The starting design was a helical minibinder of 89 residues, and its target was a bacterial Smr domain-containing protein.

The target sequence: MELDLRGQRAEDALEALDRYLDAAYLAGLPFVRIIHGKGTGKLRQAVREALTGHPQVKSFESGGDKEGGEGVTVAKLAG

The starting binder: SIKRLEKKLRKLERINRRIQGKARRRARKRFREFRRKYGKGKSKNKTFAEFADYVMRKNPKVIKKMRIIRRLLRMIKRIKREIERLRRQ

Modelled complex:
């Protein structure tokens, strides 16, 4: 239940994210892990902006210390 | 009024549940097909991301239903927020 977006251009990564969220939502997954890396922070910011207000996303937060930290975002899905 | 908003909310939630059910049944069928083609000895190496591409790229009806579902979810969230705002006055 994780999506690895590292090394992708932001626009390609956001398209992959959209398809993944749809499939995860339909499969009834409670959350997804999105690996974007730290880098310059641009991909992380693009991902978090896409998750903000997303109708299928209940909330999101950074990964825990042992779960990738700032390089990972965990999104809880809206039921 | 709150009563009118609540009636609209129940109607939208009913419609959304019906469309979600249709989309989920179709997605589960495609998931079973995906596992059958790529499953034995390979399923752990085929990520959910590849399944998502298989389902979303190969089924425009699922894509269309997901657009409708997202629109309904936005409307439902907006109405719920307005009801809460009115109840706190």

Every structure and outcome here came from computer modelling, and none was measured.

Three binder helices met a target helix spanning D18 to A27, along with the nearby loops. The first lay against target Y25 and L26, and the second covered target R19, Y20, A23 and A24. The third reached target D22 and the loop containing P55.

## Trial 1: R57E

We began with binder R57, which sat near target R19, one positive charge beside another. Judged against the running best, still the starting design, R57E made about no difference to predicted binding. The glutamate found no lasting partner, suggesting that this repulsion had cost little. The arginine stayed.

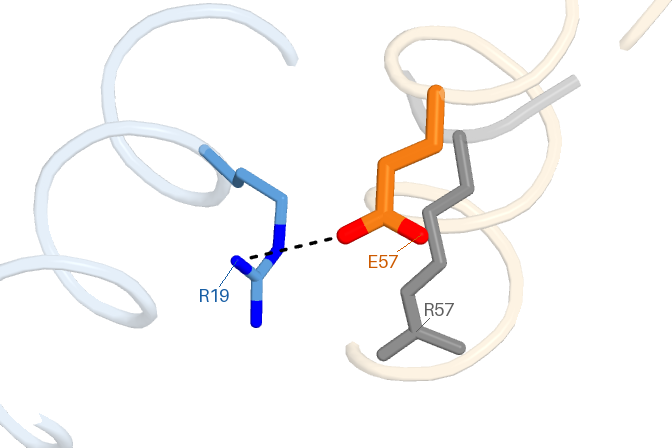
R57E near target R19, with the old side chain in gray, the new one in orange and target residues in blue. Only one of the repeated predictions is pictured each time, with dashes for its possible hydrogen bonds; the description keeps to bonds found in a majority of the models.

## Trial 2: A23I/F51R/D53N

Binder A23 rested on target L26, F51 grazed target A23, and D53 formed a salt bridge with target R19. By the model's reckoning, the A23I/F51R/D53N variant was a weaker binder than the running best. It could not be placed reliably. Crowding, a newly introduced charge or the missing salt bridge could each have contributed.

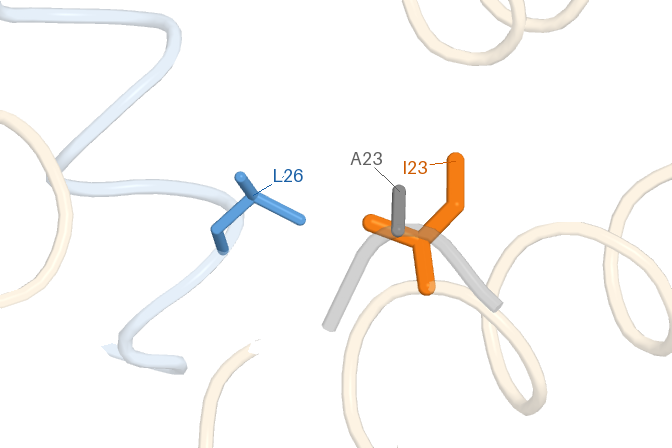
The binder's A23I mutation beside target L26.

## Trial 3: R70F/L73D/K77G

In the third helix, binder R70 paired with target D22 and touched P55 and Q56. Binder L73 also met target P55, while K77 had no regular partner. The R70F/L73D/K77G variant was predicted to lose affinity, and its position on the target became uncertain. Removing a charge pair, putting an acid against proline and loosening the helix with glycine were all plausible costs.

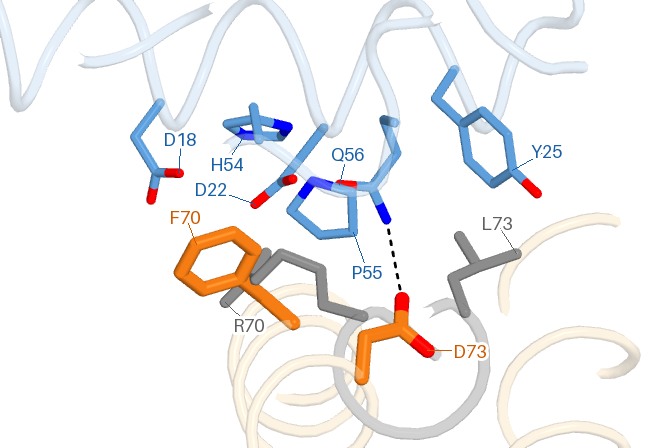
R70F and L73D near target D18, D22, Y25 and the H54 to Q56 loop.

## Trial 4: Q20Y/N45A/M56G

Binder Q20 lay against target Y25 and hydrogen-bonded to it. Binder N45 made no consistent contact, and M56 spread over target R19, D22 and A23. The Q20Y/N45A/M56G variant was thought, from the modelling, to be better able to bind, and it became the running best.

The new tyrosine touched target Y25 and L26 and hydrogen-bonded to the Y25 backbone. Binder A45 and G56 hardly reached the target, but R70 gained a salt bridge to target D18. The broad ring may have covered more surface, or removing methionine may have let the helices settle. No mutation could take the credit alone.

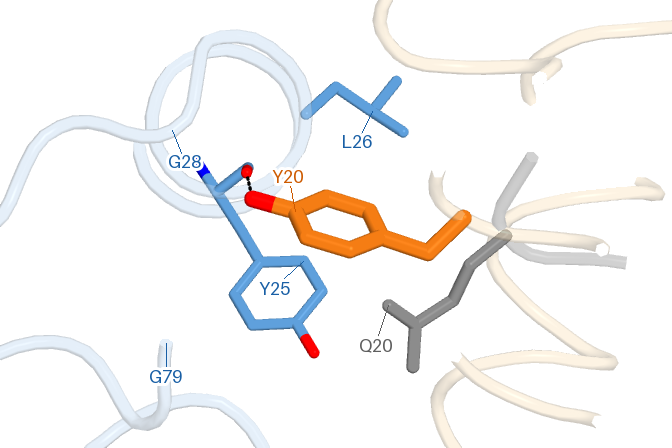
The binder's Q20Y mutation among target Y25, L26, G28 and G79.

## Trial 5: F48L/R57M/V62M

Binder F48 nestled among target M1, Y20, A23, A24, A27 and L29. Binder R57 was still near target R19, and V62 brushed L26. In the prediction, F48L/R57M/V62M left the design a weaker binder, with no dependable bound arrangement. Leucine may have underfilled the phenylalanine's hydrophobic pocket, although the two methionines were also possible causes.

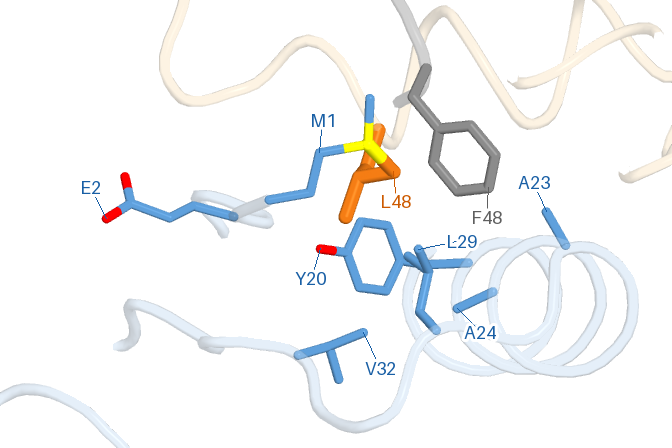
F48L with target M1, Y20, A23, A24 and L29.

## Trial 6: R24M/G56A/L73I

Binder R24 touched target L26, G56 skimmed R19, and L73 lay across Y25, P55 and Q56. The sequence containing R24M/G56A/L73I bound more loosely in the model. Binder M24 and A56 both made packing contacts, but I73 missed target Q56, and K77 lost its hold on that loop region. Isoleucine's branching may have fitted less well, though the contacts did not single out a cause.

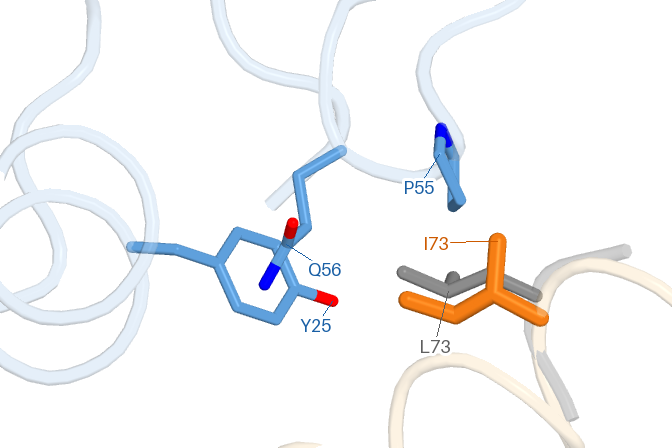
L73I against target Y25, P55 and Q56.

## Trial 7: R24F/F48V/R70H

This trial spanned all three binder helices: R24 on target L26, F48 in its pocket, and R70 bridging target D18 and D22. Judged against the running best, R24F/F48V/R70H greatly diminished predicted binding. No trustworthy complex emerged. Valine probably left a cavity, and the shorter, mostly neutral histidine was unlikely to replace arginine between two acids.

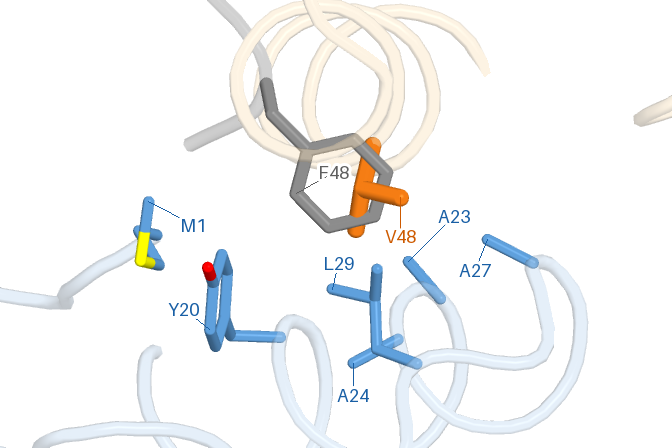
F48V surrounded by target M1, Y20, A23, A24, A27 and L29.

## Trial 8: A52D

Binder A52 pressed its methyl group against target Y20. By the model's reckoning, the A52D variant was a far weaker binder, and it had no well-defined placement. Aspartate was both larger and charged, and burying it against an aromatic ring would probably have stripped away its water with little in return.

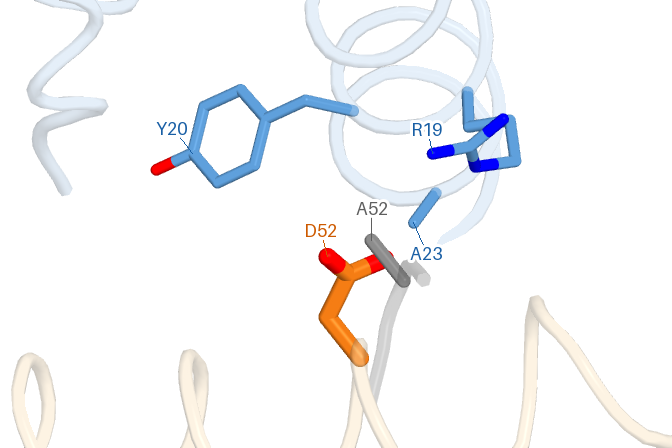
A52D beside target R19, Y20 and A23.

## Trial 9: M66A

Binder M66 lay against target D22 and L26. The M66A variant was expected to gain a great deal of affinity, and it was carried forward as the running best.

Alanine still touched both residues. Meanwhile, binder R67 formed a salt bridge with target D22, binder Y20 reached target G79, and binder R28 met target A27, although K77 lost its contacts. The methionine may have been too bulky, so that trimming it let the surfaces seat more comfortably.

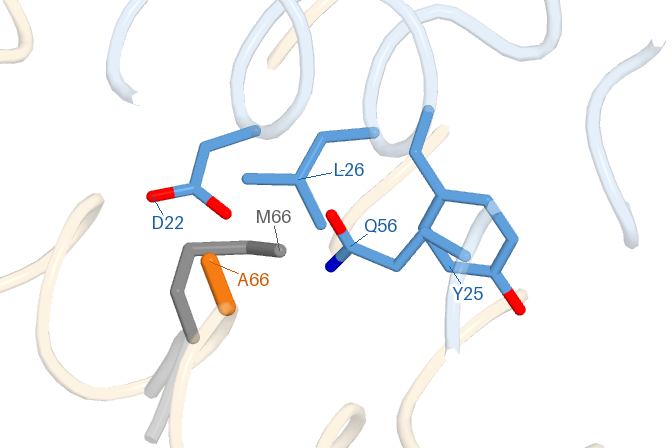
M66A near target D22, Y25, L26 and Q56.

## Trial 10: A49P

Binder A49, in the second helix, was another alanine resting on target Y20. The model judged the A49P variant much less able to bind. Proline kept no stable contact, binder K44 lost target M1, and binder R28 lost a hydrogen bond to the backbone of target A27. Proline cannot donate a backbone hydrogen bond, so it may have distorted the helix right beside F48.

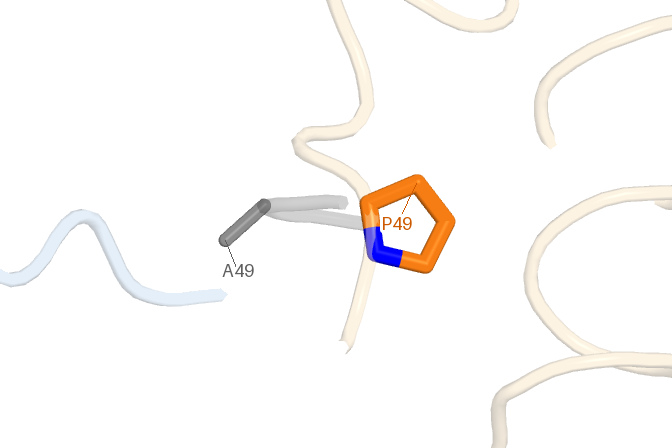
A49P, with the old binder laid onto the new pose and no target residue close enough to be drawn.

## Trial 11: A45I/F48Y/V55Y

Binder A45 lightly touched target M1 and E2, F48 occupied its pocket, and V55 just reached target A23. A45I/F48Y/V55Y left the design a much weaker binder in the calculation, without a credible docked position. All three side chains had grown, so crowding was plausible, as was a cost for burying the hydroxyl of binder Y48.

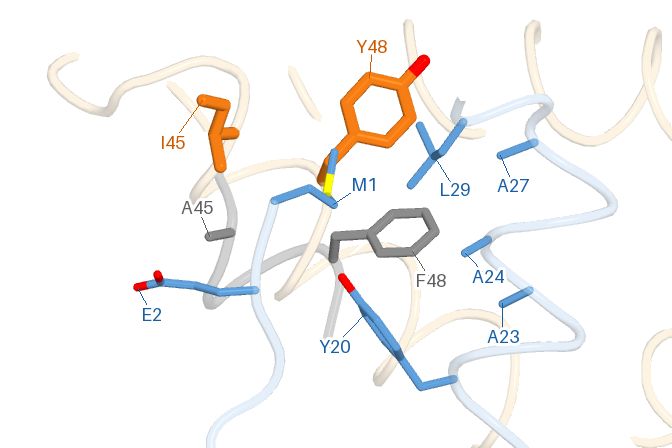
F48Y and A45I near target M1, E2, Y20, A23, A24, A27 and L29.

## Trial 12: F48W

Here binder F48, enclosed by target Y20 and its nonpolar neighbors, changed alone. The sequence containing F48W was predicted to bind far more loosely, and the model could not settle on a complex. Tryptophan retained aromatic character, so its larger double ring probably did not fit the space.

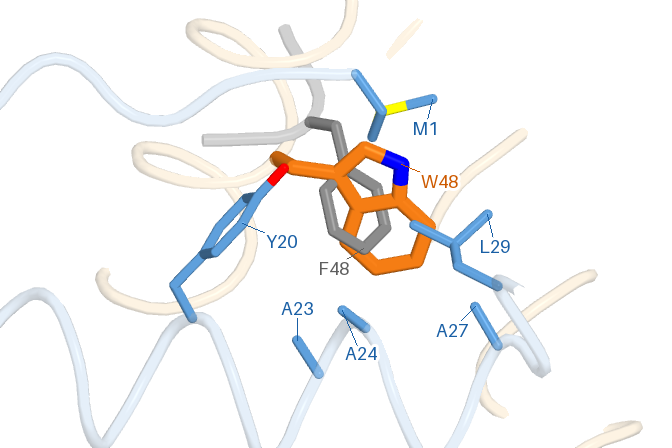
F48W among target M1, Y20, A23, A24, A27 and L29.

## Trial 13: Y20N/R28P/K44L

Binder Y20 touched target Y25 and G79 and hydrogen-bonded to the Y25 backbone. Binder R28 hydrogen-bonded to the backbone of target A27, and K44 lay on target M1. Judged against the running best, Y20N/R28P/K44L sharply reduced computed binding.

Leucine kept the contact with target M1. Asparagine held only target Y25, without the hydrogen bond, and proline had no persistent contact. Losing two bonds to the target backbone, perhaps with a disturbed first helix, offered a likely explanation.

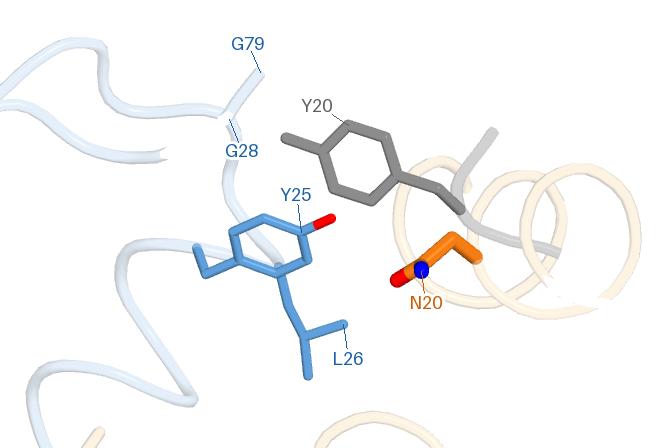
The binder's Y20N mutation near target Y25, L26, G28 and G79.

## Trial 14: A27F

Binder A27, in the first helix, touched only target L26. By the model's reckoning, the A27F variant was a far stronger binder, and it became the running best.

The ring spread across target A23, L26 and A27, apparently filling nonpolar space that alanine had left open. A few contacts disappeared, including the salt bridge from binder R67 to target D22, which suggested that this pair was dispensable.

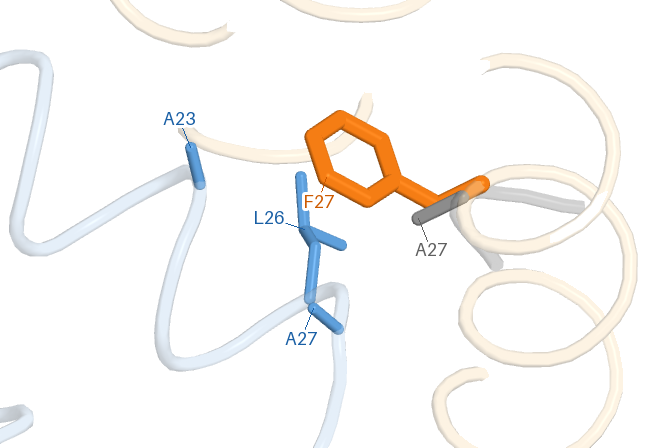
The binder's A27F mutation against target A23, L26 and A27.

## Trial 15: F48I

We returned to binder F48, still held between target M1, Y20, A23, A24, A27 and L29. The F48I variant was predicted to lose much of its affinity, and no convincing bound structure resulted. Hydrophobicity alone seemed insufficient. Taken with the other replacements here, this pointed to a pocket matched to phenylalanine's size and flat shape.

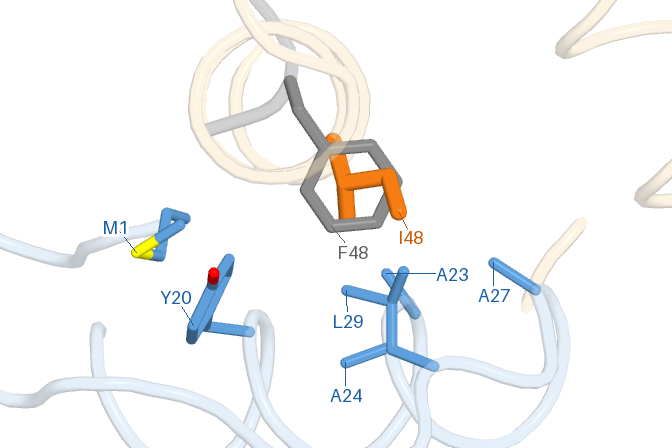
F48I within target M1, Y20, A23, A24, A27 and L29.

## Trial 16: D53E

Binder D53 formed a salt bridge with target R19. The D53E variant was thought, on the model's evidence, to be about as able to bind. Glutamate preserved the bridge and also touched target A16, so the flexible arginine apparently accommodated either acid. The running best kept its aspartate.

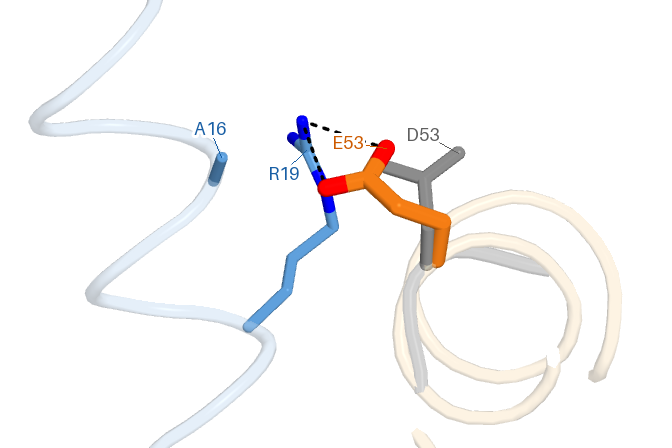
D53E beside target A16 and R19.

## Trial 17: N16E/F27W/R70I

Binder N16 brushed target Y25, and F27 covered target A23, L26 and A27. Binder R70 bridged target D18 and D22, hydrogen-bonded to H54 and the D18 backbone, and touched P55. N16E/F27W/R70I left the design a far weaker binder in the prediction.

Glutamate gained a hydrogen bond to target Y25, and tryptophan gained one to the backbone of target A23. Isoleucine, however, only lay against target P55 and Q56. Losing the arginine's polar network was a likely cost, though the tryptophan may have contributed.

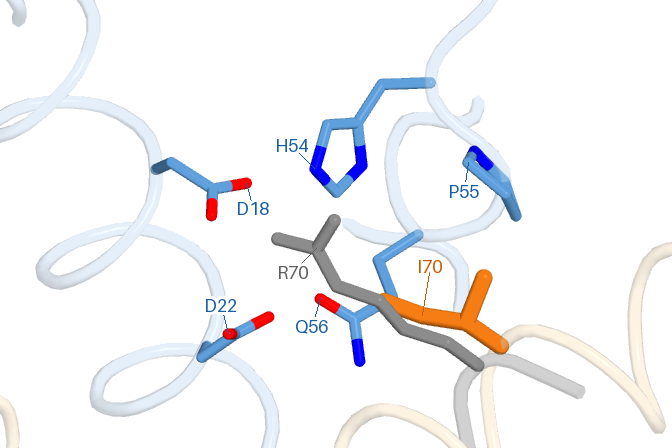
R70I near target D18, D22, H54, P55 and Q56.

## Trial 18: R24F/F27W/L73V

Binder R24 now lay along target A27 and G28, F27 covered its nonpolar patch, and L73 spanned target Y25, P55 and Q56. The sequence containing R24F/F27W/L73V bound much more loosely in the model.

Both new rings kept their predecessors' contacts, and tryptophan again hydrogen-bonded to the backbone of target A23. But valine reached only target P55, and binder R28 let go of target A27. Valine may have been too short, or the rings may have displaced their neighbor.

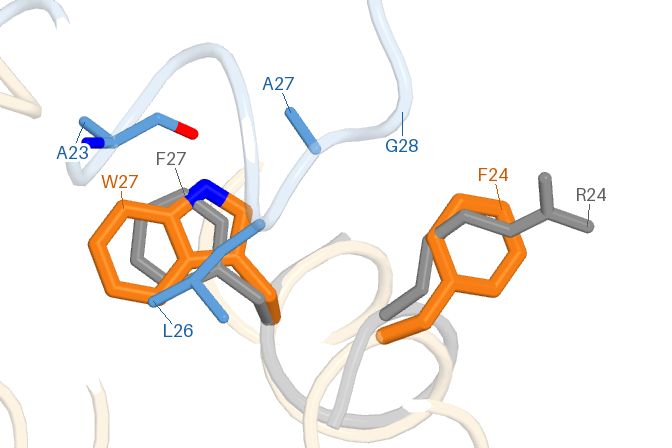
The binder's F27W and R24F mutations near target A23, L26, A27 and G28.

## What the target wanted

The best design overall came from trial 14 and carried Q20Y/A27F/N45A/M56G/M66A. It had a confidently modelled interface and was predicted to bind far better than the starting design.

The final binder: SIKRLEKKLRKLERINRRIYGKARRRFRKRFREFRRKYGKGKSKAKTFAEFADYVGRKNPKVIKKARIIRRLLRMIKRIKREIERLRRQ

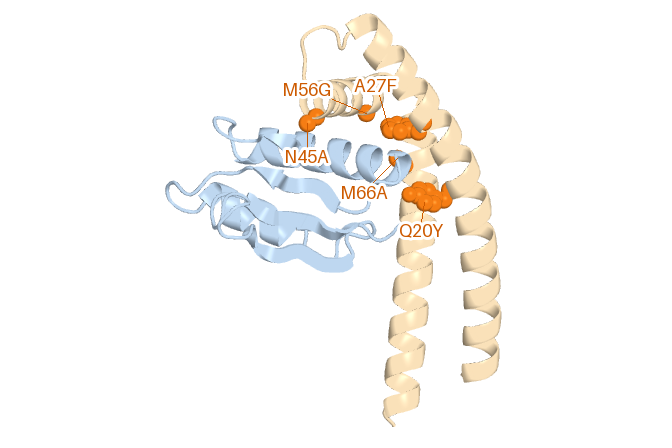
The whole final complex, with the target in pale blue, the binder in pale orange and the side chains that differ from the start as orange spheres.

The predictions favored two phenylalanines: binder F48 in the pocket beside target Y20 and L29, and binder F27 over target A23, L26 and A27. They also favored alanine at binder position 66, and at 49 and 52 facing target Y20. Binder Y20 and L73 appeared to suit the surfaces around target Y25 and P55, although they were only changed alongside other residues.

Around this core, the favored designs kept binder R70 against target D18 and D22, and an acid of either length at binder position 53 against target R19. Reversing the charge at binder position 57 offered no predicted benefit.

The predictions argued against replacing binder F48, adding bulk at 66, burying an acid at 52 or putting proline at 49. Less directly, they also discouraged giving up binder R70, shortening L73 or enlarging F27 to tryptophan.